Scientist: What surface does this minibinder cover on RuvA, the Holliday junction branch migration subunit from Desulfosudis oleivorans?

The target is: MIGYLEGTLLKKKEDRILLLAGPVGYEVLLPAVVMASLQGKREGDPLFFHIYHYQTERQPKPVLIGFNTEEEKDFFHLLITVEAIGPLKAVQCLTLPIGEVAEAIETGNSALLGQLKGVGGRTAQKMIATLKGKVGRFADAGHSSAPDVPVTGSLADQTVEVLVGQLGYKPNEARLMVAGALKRNPDVSTPEALFDEIFKHGQAQ

The starting binder is: SKKERVKALKKAIAKLHKEAQKSYREVIKEEMKGKPSEELKRRMRKTRRLAIRALFYSTEVMKIEPNEAPSDGHKYDIAMAKELIAREKELFAQ

Folding the sequences together gives this model.
Amino acid sequence: MIGYLEGTLLKKKEDRILLLAGPVGYEVLLPAVVMASLQGKREGDPLFFHIYHYQTERQPKPVLIGFNTEEEKDFFHLLITVEAIGPLKAVQCLTLPIGEVAEAIETGNSALLGQLKGVGGRTAQKMIATLKGKVGRFADAGHSSAPDVPVTGSLADQTVEVLVGQLGYKPNEARLMVAGALKRNPDVSTPEALFDEIFKHGQAQ
Amino acid sequence: SKKERVKALKKAIAKLHKEAQKSYREVIKEEMKGKPSEELKRRMRKTRRLAIRALFYSTEVMKIEPNEAPSDGHKYDIAMAKELIAREKELFAQ
């Protein structure tokens, strides 16, 4: 089982690279977020990856999937436990950093998850149902160090108050925006996730 | 108590504002690299989320202290949130 590779970049392809490790060229499949991190890398440049080695009786040819960090690999291992997400689908759908995906899962942000390649509303809900409570350690917990202060009232009422009182929306418009968002995604649990749902269609003025 | 709550909220707002400003400067740096990117999108979303959280807390403070004028930091967070909502839509819709 191959868990780590380092070498030099021989060739970039659409969804993978050829990595020269000693005299051996390894074909390494990369999630889109990892492939994007190689922008500006040239042939001959040094690279390294943590490897998920995918091989089963139904997939006897080994597939090497590469990650920049062991943490990314660990998150990937959890992601493939979701029904309808196998290793190859998970590679395709990881178009955002894992901290953002994990946070979206933990907060019920189906709108953000639905932006992942090949992930529709049903798959996004399955991701939340399967992984909520299990991926918190991967979330962007350090993206704010501000104290978490409990607020009173419902998330819906608070969101309408912000839209109207701070952002200048008319009361009826704000209520419709919030109600529509919660109807599409009733599992939303934070202001940030609700705002992502409200504006995901680009309909805000 | 309401006093303790307002103090906690104001402390959180101040920190969120500082973090949002720092994050916004990173948006500017990323924009200077040229074409819109997934990294730019991520930094804009992070900045907006910090500003939105500050607005939620500020709204709570205003309910408790309705006669106090908004701070310059609060006005800046409103403008930042509006700007980023509009720009994310324009740059990254569909």
């Amino acid at each position: 089982m191959i868990g780590y590779l380092e070498g030099t970049l021989l060739k970039k392809k659409e969804d993978r690279i050829l990595l020269l490790a000693g005299p051996v060229g390894y074909e390494v499949l990369l999630p889109a977020v990892v492939m994007a991190s190689l922008q500006g890398k040239r042939e001959g440049d040094p690279l390294f990856f943590h490897i998920y080695h995918y091989q089963t009786e139904r997939q006897p040819k080994p597939v090497l999937i590469g990650f920049n960090t062991e943490e990314e690999k660990d998150f990937f291992h959890l992601l493939i436990t979701v029904e309808a997400i196998g290793p190859l689908k998970a590679v395709q759908c990881l178009t955002l950093p894992i901290g953002e995906v994990a946070e979206a899962i933990e907060t019920g942000n189906s709108a953000l998850l639905g932006q992942l390649k090949g992930v529709g509303g049903r798959t996004a809900q399955k991701m939340i149902a399967t992984l909520k409570g299990k991926v918190g350690r991967f979330a962007d917990a350090g993206h704010s160090s501000a104290p978490d202060v409990p607020v009173t009232g419902s998330l819906a009422d608070q969101t309408v108050e912000v839209l109207v009182g701070q952002l200048g929306y008319k009361p009826n418009e704000a209520r419709l925006m919030v109600a529509g968002a919660l109807k599409r995604n009733p599992d939303v649990s934070t202001p940030e996730a609700l705002f992502d749902e409200i504006f995901k269609h680009g309909q805000a003025q | 108590s309401k006093k303790e709550r307002v103090k906690a909220l104001k402390k959180a707002i101040a920190k969120l504002h500082k973090e949002a400003q720092k994050s916004y400067r990173e948006v500017i740096k990323e924009e200077m690299k040229g074409k819109p990117s997934e990294e730019l999108k991520r930094r804009m979303r992070k900045t907006r989320r910090l500003a939105i959280r500050a607005l939620f807390y500020s709204t709570e403070v205003m309910k408790i202290e309705p006669n106090e004028a908004p701070s310059d930091g609060h006005k800046y967070d409103i403008a930042m949130a509006k700007e980023l909502i509009a720009r994310e839509k324009e740059l990254f819709a569909q």

Colleague: Its three helices cover a long target loop and a neighboring helical surface that mixes hydrophobic and acidic side chains. All the structures and binding effects we discuss are predictions, and none is measured. Each variant is compared with the template, meaning the best design so far.

Scientist: Is M62Q, in helix 2, predicted to improve on the starting template?

Colleague: No, it is roughly equal. Methionine only grazes target Q166, whereas glutamine's amide hydrogen-bonds to it. Some packing disappears elsewhere, perhaps offsetting the new bond.

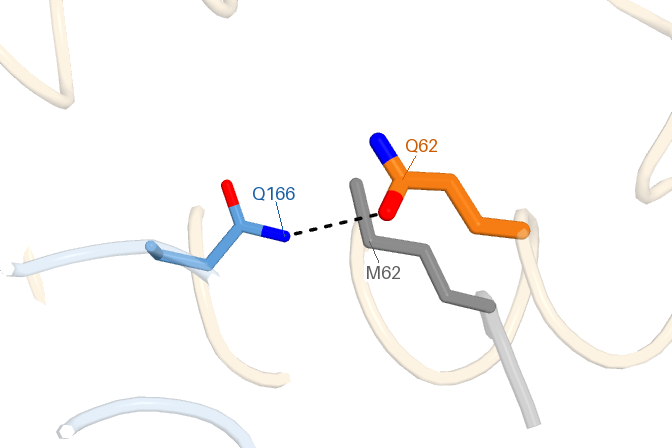
M62Q beside target Q166, with the old side chain gray, the new one orange and target residues blue. The close-ups each come from a single predicted structure, whose polar contacts are dashed; only those that persist from model to model count as bonds in the text.

Scientist: If we introduce R5M in helix 1, should we expect improvement?

Colleague: No, expect a decline. Arginine hydrogen-bonds to the backbone of target P150, while methionine can only rest against that residue. The binder shifts and loses other loop contacts, suggesting that the bond helps position it.

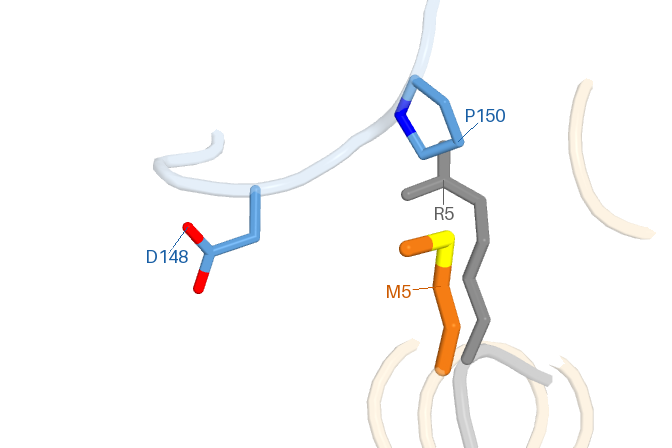
R5M near target D148 and P150, with the old binder laid onto the new pose.

Scientist: Does K15M, also in helix 1, make the modelled binder stickier?

Colleague: No, about equally sticky. Methionine gives up lysine's hydrogen bond to target S145 but still lies against S145 and A146, so that bond seems dispensable.

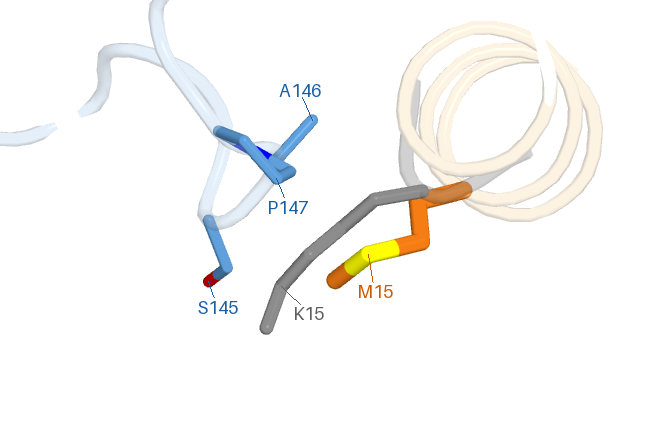
K15M with target S145, A146 and P147.

Scientist: If we make R49K in helix 2, do we lose predicted affinity?

Colleague: No, it is kept. Arginine forms salt bridges with target E103 and D196. Lysine retains the D196 bridge and the contact with target E192, so a positive charge may suffice beside this acidic patch.

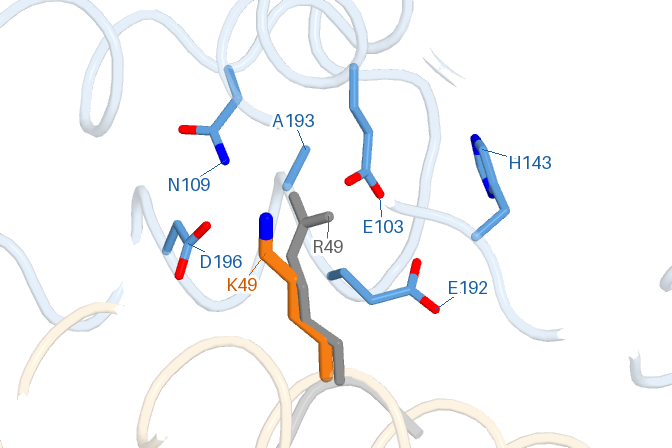
R49K among target residues including E103, E192 and D196.

Scientist: Could R5E cost the binder some grip?

Colleague: Yes, the predicted grip loosens. Glutamate merely brushes target P150 and T152. Like methionine, it cannot donate a side-chain hydrogen bond to the P150 backbone, which plausibly explains both declines.

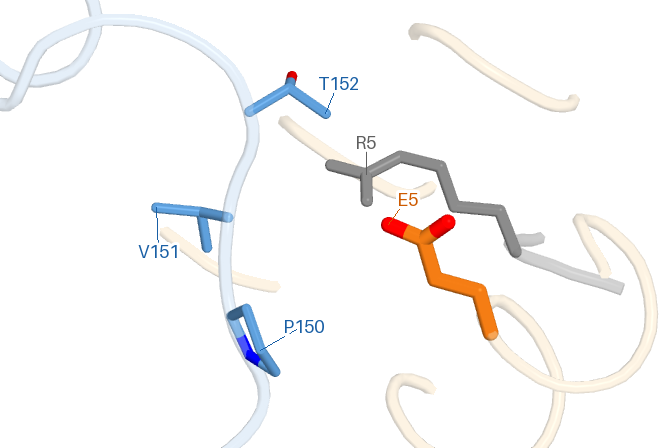
R5E near target P150, V151 and T152.

Scientist: Is the H74N variant, in helix 3, predicted to beat the template?

Colleague: Yes, slightly, and it becomes the new template. Both histidine and asparagine hydrogen-bond to target Q166. Binder L55 now also contacts Q166 and bonds to it through its backbone, so the smaller asparagine may let this region settle more snugly.

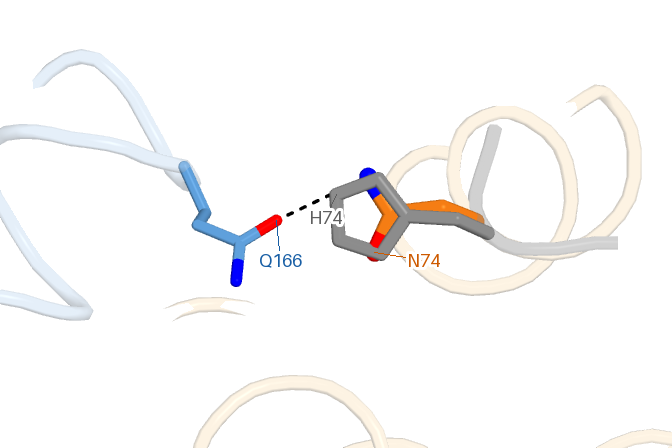
H74N beside target Q166.

Scientist: Should we expect improvement from P70M, in a binder loop?

Colleague: No, expect no meaningful change. Proline has no lasting contact with the target, and methionine just skims target Q166, probably burying too little surface to matter.

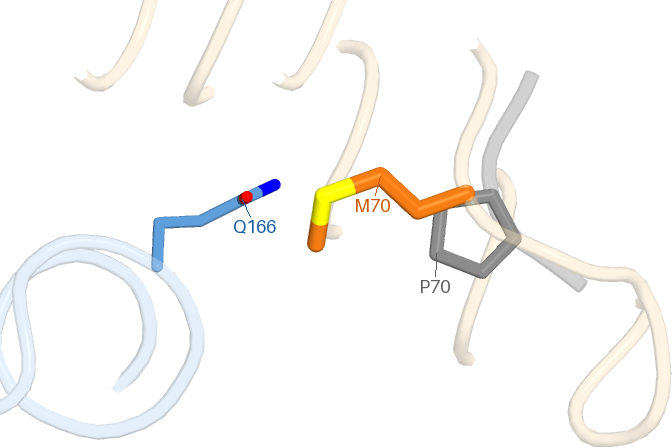
P70M near target Q166.

Scientist: Does I78Y in helix 3 make the binder stickier?

Colleague: No, it is predicted to be far less sticky. Isoleucine sits against target Q166, while tyrosine meets target L167 instead. The bridge from binder R49 to target D196 also goes. The bulky ring may disturb the fit well beyond its own site.

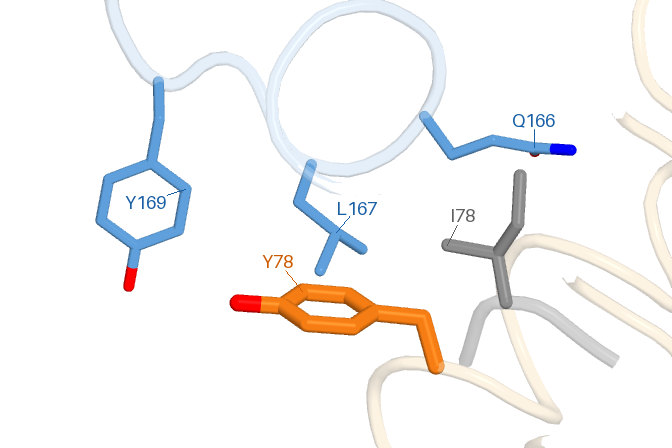
I78Y with target Q166, L167 and Y169.

Scientist: If we make R53Y in helix 2, do we lose affinity?

Colleague: Yes, predicted affinity falls sharply. Arginine lies against target P191 and forms a salt bridge with E192, which neutral tyrosine cannot replace. That is a plausible cause, but this variant's placement is too uncertain to describe new contacts.

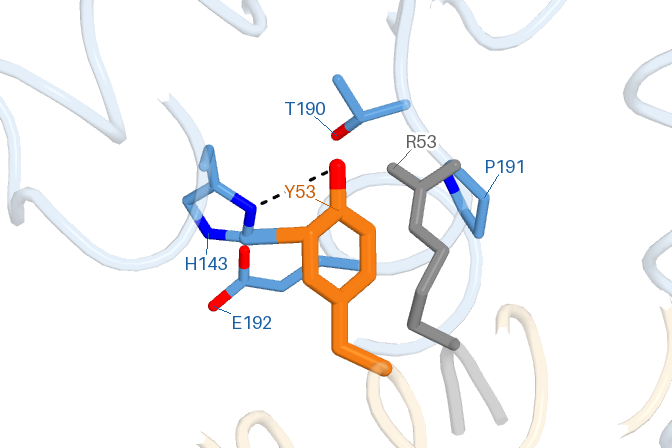
R53Y with target H143, T190, P191 and E192.

Scientist: Could K15V weaken the binder's grip?

Colleague: No, the predicted grip tightens slightly, and this mutation joins H74N in the template. Lysine touches target S145 and A146, whereas valine touches only A146. A compact nonpolar group may suit that alanine, but the contacts do not really explain the gain.

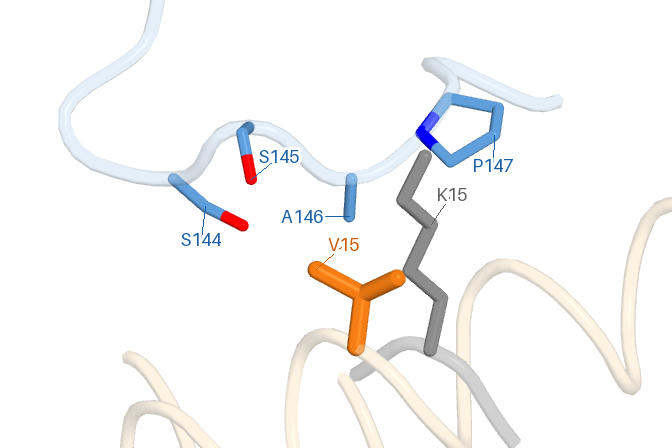
K15V beside target S144, S145, A146 and P147.

Scientist: Would you tell me whether R45Y, in helix 2, is a predicted improvement?

Colleague: No, it comes out about level. Arginine contacts target L112 and hydrogen-bonds to Q115, while tyrosine touches and bonds to target Q115 and K200. Losses elsewhere, including the bridge from binder R49 to target E103, may cancel any benefit.

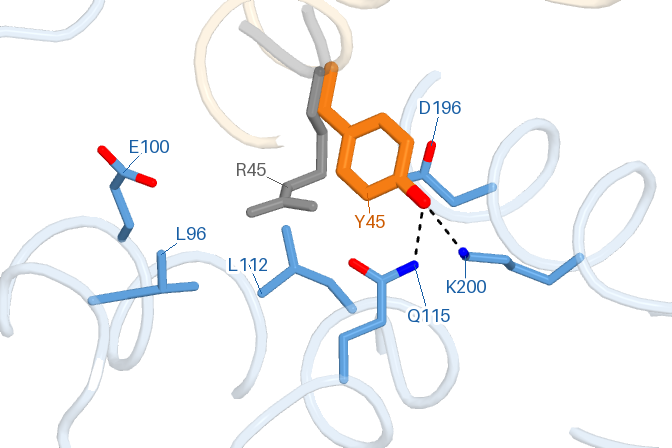
R45Y among target residues including L112, Q115 and K200.

Scientist: If we introduce F56P in helix 2, should the binder improve?

Colleague: No, expect a decline. Phenylalanine spreads across target Q158, T159, V162, P191 and F195. Proline touches target V151, V162 and P191, and the binder shifts. Proline lacks the backbone amide hydrogen that helices rely on, so it may distort this one.

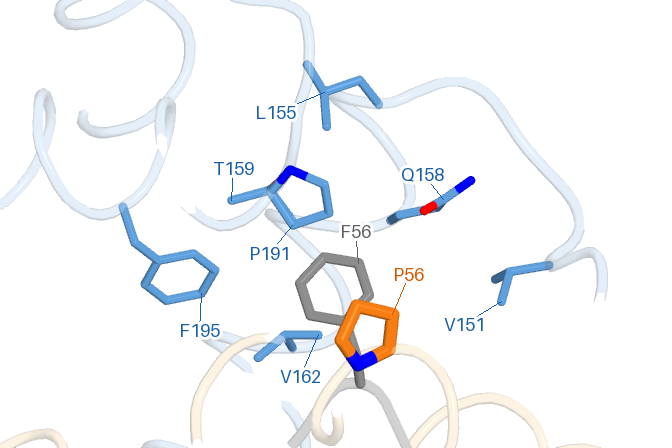
F56P near target V151, V162, P191 and F195, with the old binder laid onto the new pose.

Scientist: Does E26Q in helix 1 make the binder stickier?

Colleague: No, it is predicted to stick about as well. Neither side chain engages the target consistently, so removing the charge seems to matter little.

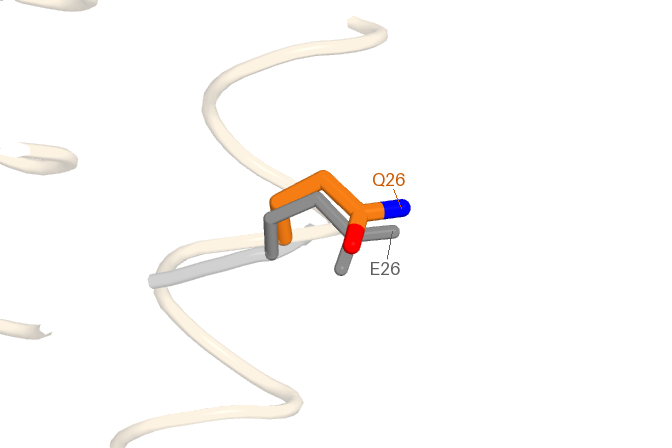
E26Q, with no target residue close enough to draw.

Scientist: If we make F56V, do we lose predicted affinity?

Colleague: No, we gain it, and the template takes on this mutation. Valine trades the ring's broad reach for target V151, V162 and P191. Proline meets those same residues, so valine's advantage may be a compact fit with normal backbone bonding. Binder R49 also gains packing against target D140, A193 and D196.

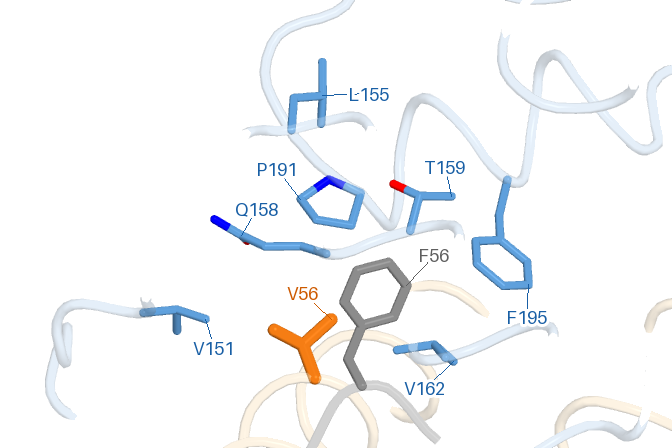
F56V among target residues including V151, V162, P191 and F195.

Scientist: Could V56Y cost some of that grip?

Colleague: Yes, the modelled grip loosens. Tyrosine keeps valine's partners and adds hydrogen bonds to target Q158 and the backbone of target L155. However, the binder shifts and its R49 loses the packing just gained. A large ring here may prevent the seating that valine allows.

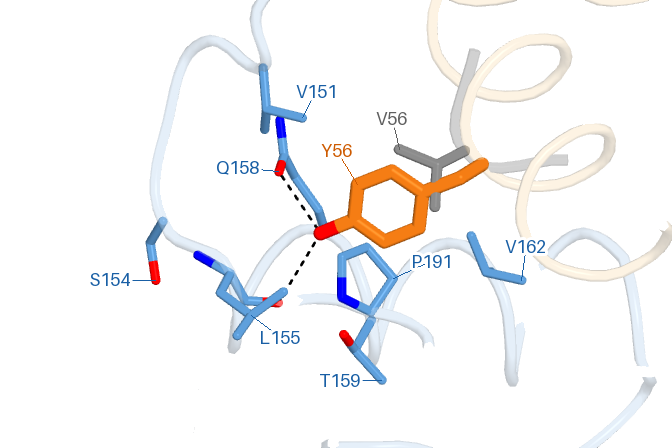
V56Y among target residues including V151, L155, Q158, V162 and P191.

Scientist: Is E60F, in helix 2, predicted to improve on the template?

Colleague: No, they are roughly equal. Both side chains lie against target V151 and T152, but phenylalanine forfeits glutamate's hydrogen bonds to T152. Its larger nonpolar surface may compensate.

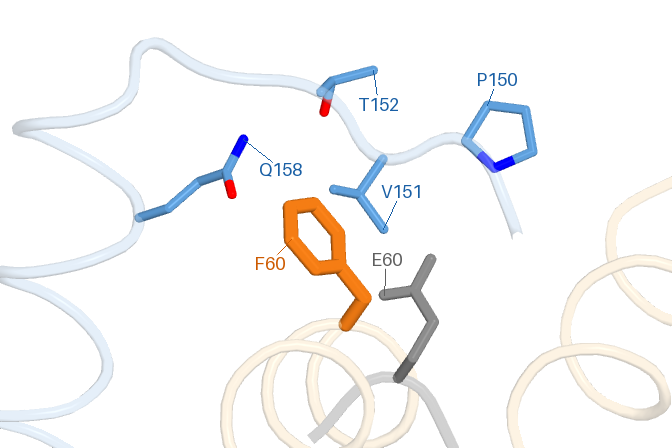
E60F with target P150, V151, T152 and Q158.

Scientist: Which design comes out best overall?

Colleague: The one carrying H74N+K15V+F56V, which is predicted to bind far better than the start and has a confidently modelled interface.

Its sequence is: SKKERVKALKKAIAVLHKEAQKSYREVIKEEMKGKPSEELKRRMRKTRRLAIRALVYSTEVMKIEPNEAPSDGNKYDIAMAKELIAREKELFAQ

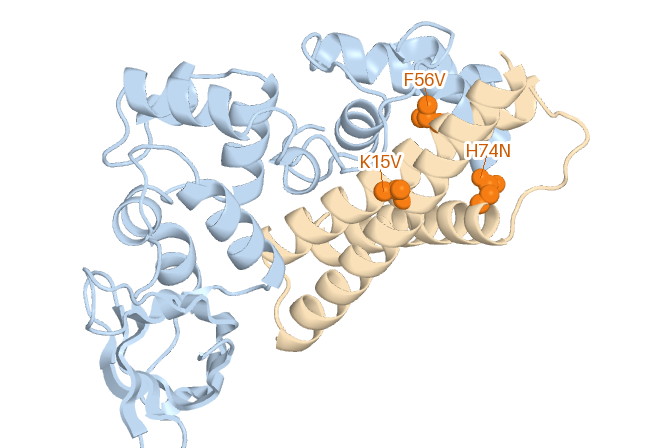
The whole final complex, with the target pale blue, the binder pale orange and the side chains changed by H74N+K15V+F56V as orange spheres.

Scientist: So what does this target want from a binder?

Colleague: Along the target's loop, the predictions favor hydrogen bonds backed by nonpolar packing. Binder R5 donates a bond to the target's P150 backbone, binder E19 bonds to target S144 and S145, and binder V15 and L16 cover target A146. At the acidic patch they favor positive side chains, with binder R53 facing target E192, and binder R48 and either arginine or lysine at 49 facing target D196.

They also favor modest size in the middle of the interface. Valine at binder position 56 fits against target V151, V162 and P191, while the binder's small polar N74 and aliphatic I78 engage target Q166. They disfavor losing the donor at binder position 5, placing tyrosine at 53 or 78, and replacing V56 with proline or an aromatic ring. Extra hydrogen bonds alone, as at binder positions 45 and 62, bring no clear predicted gain.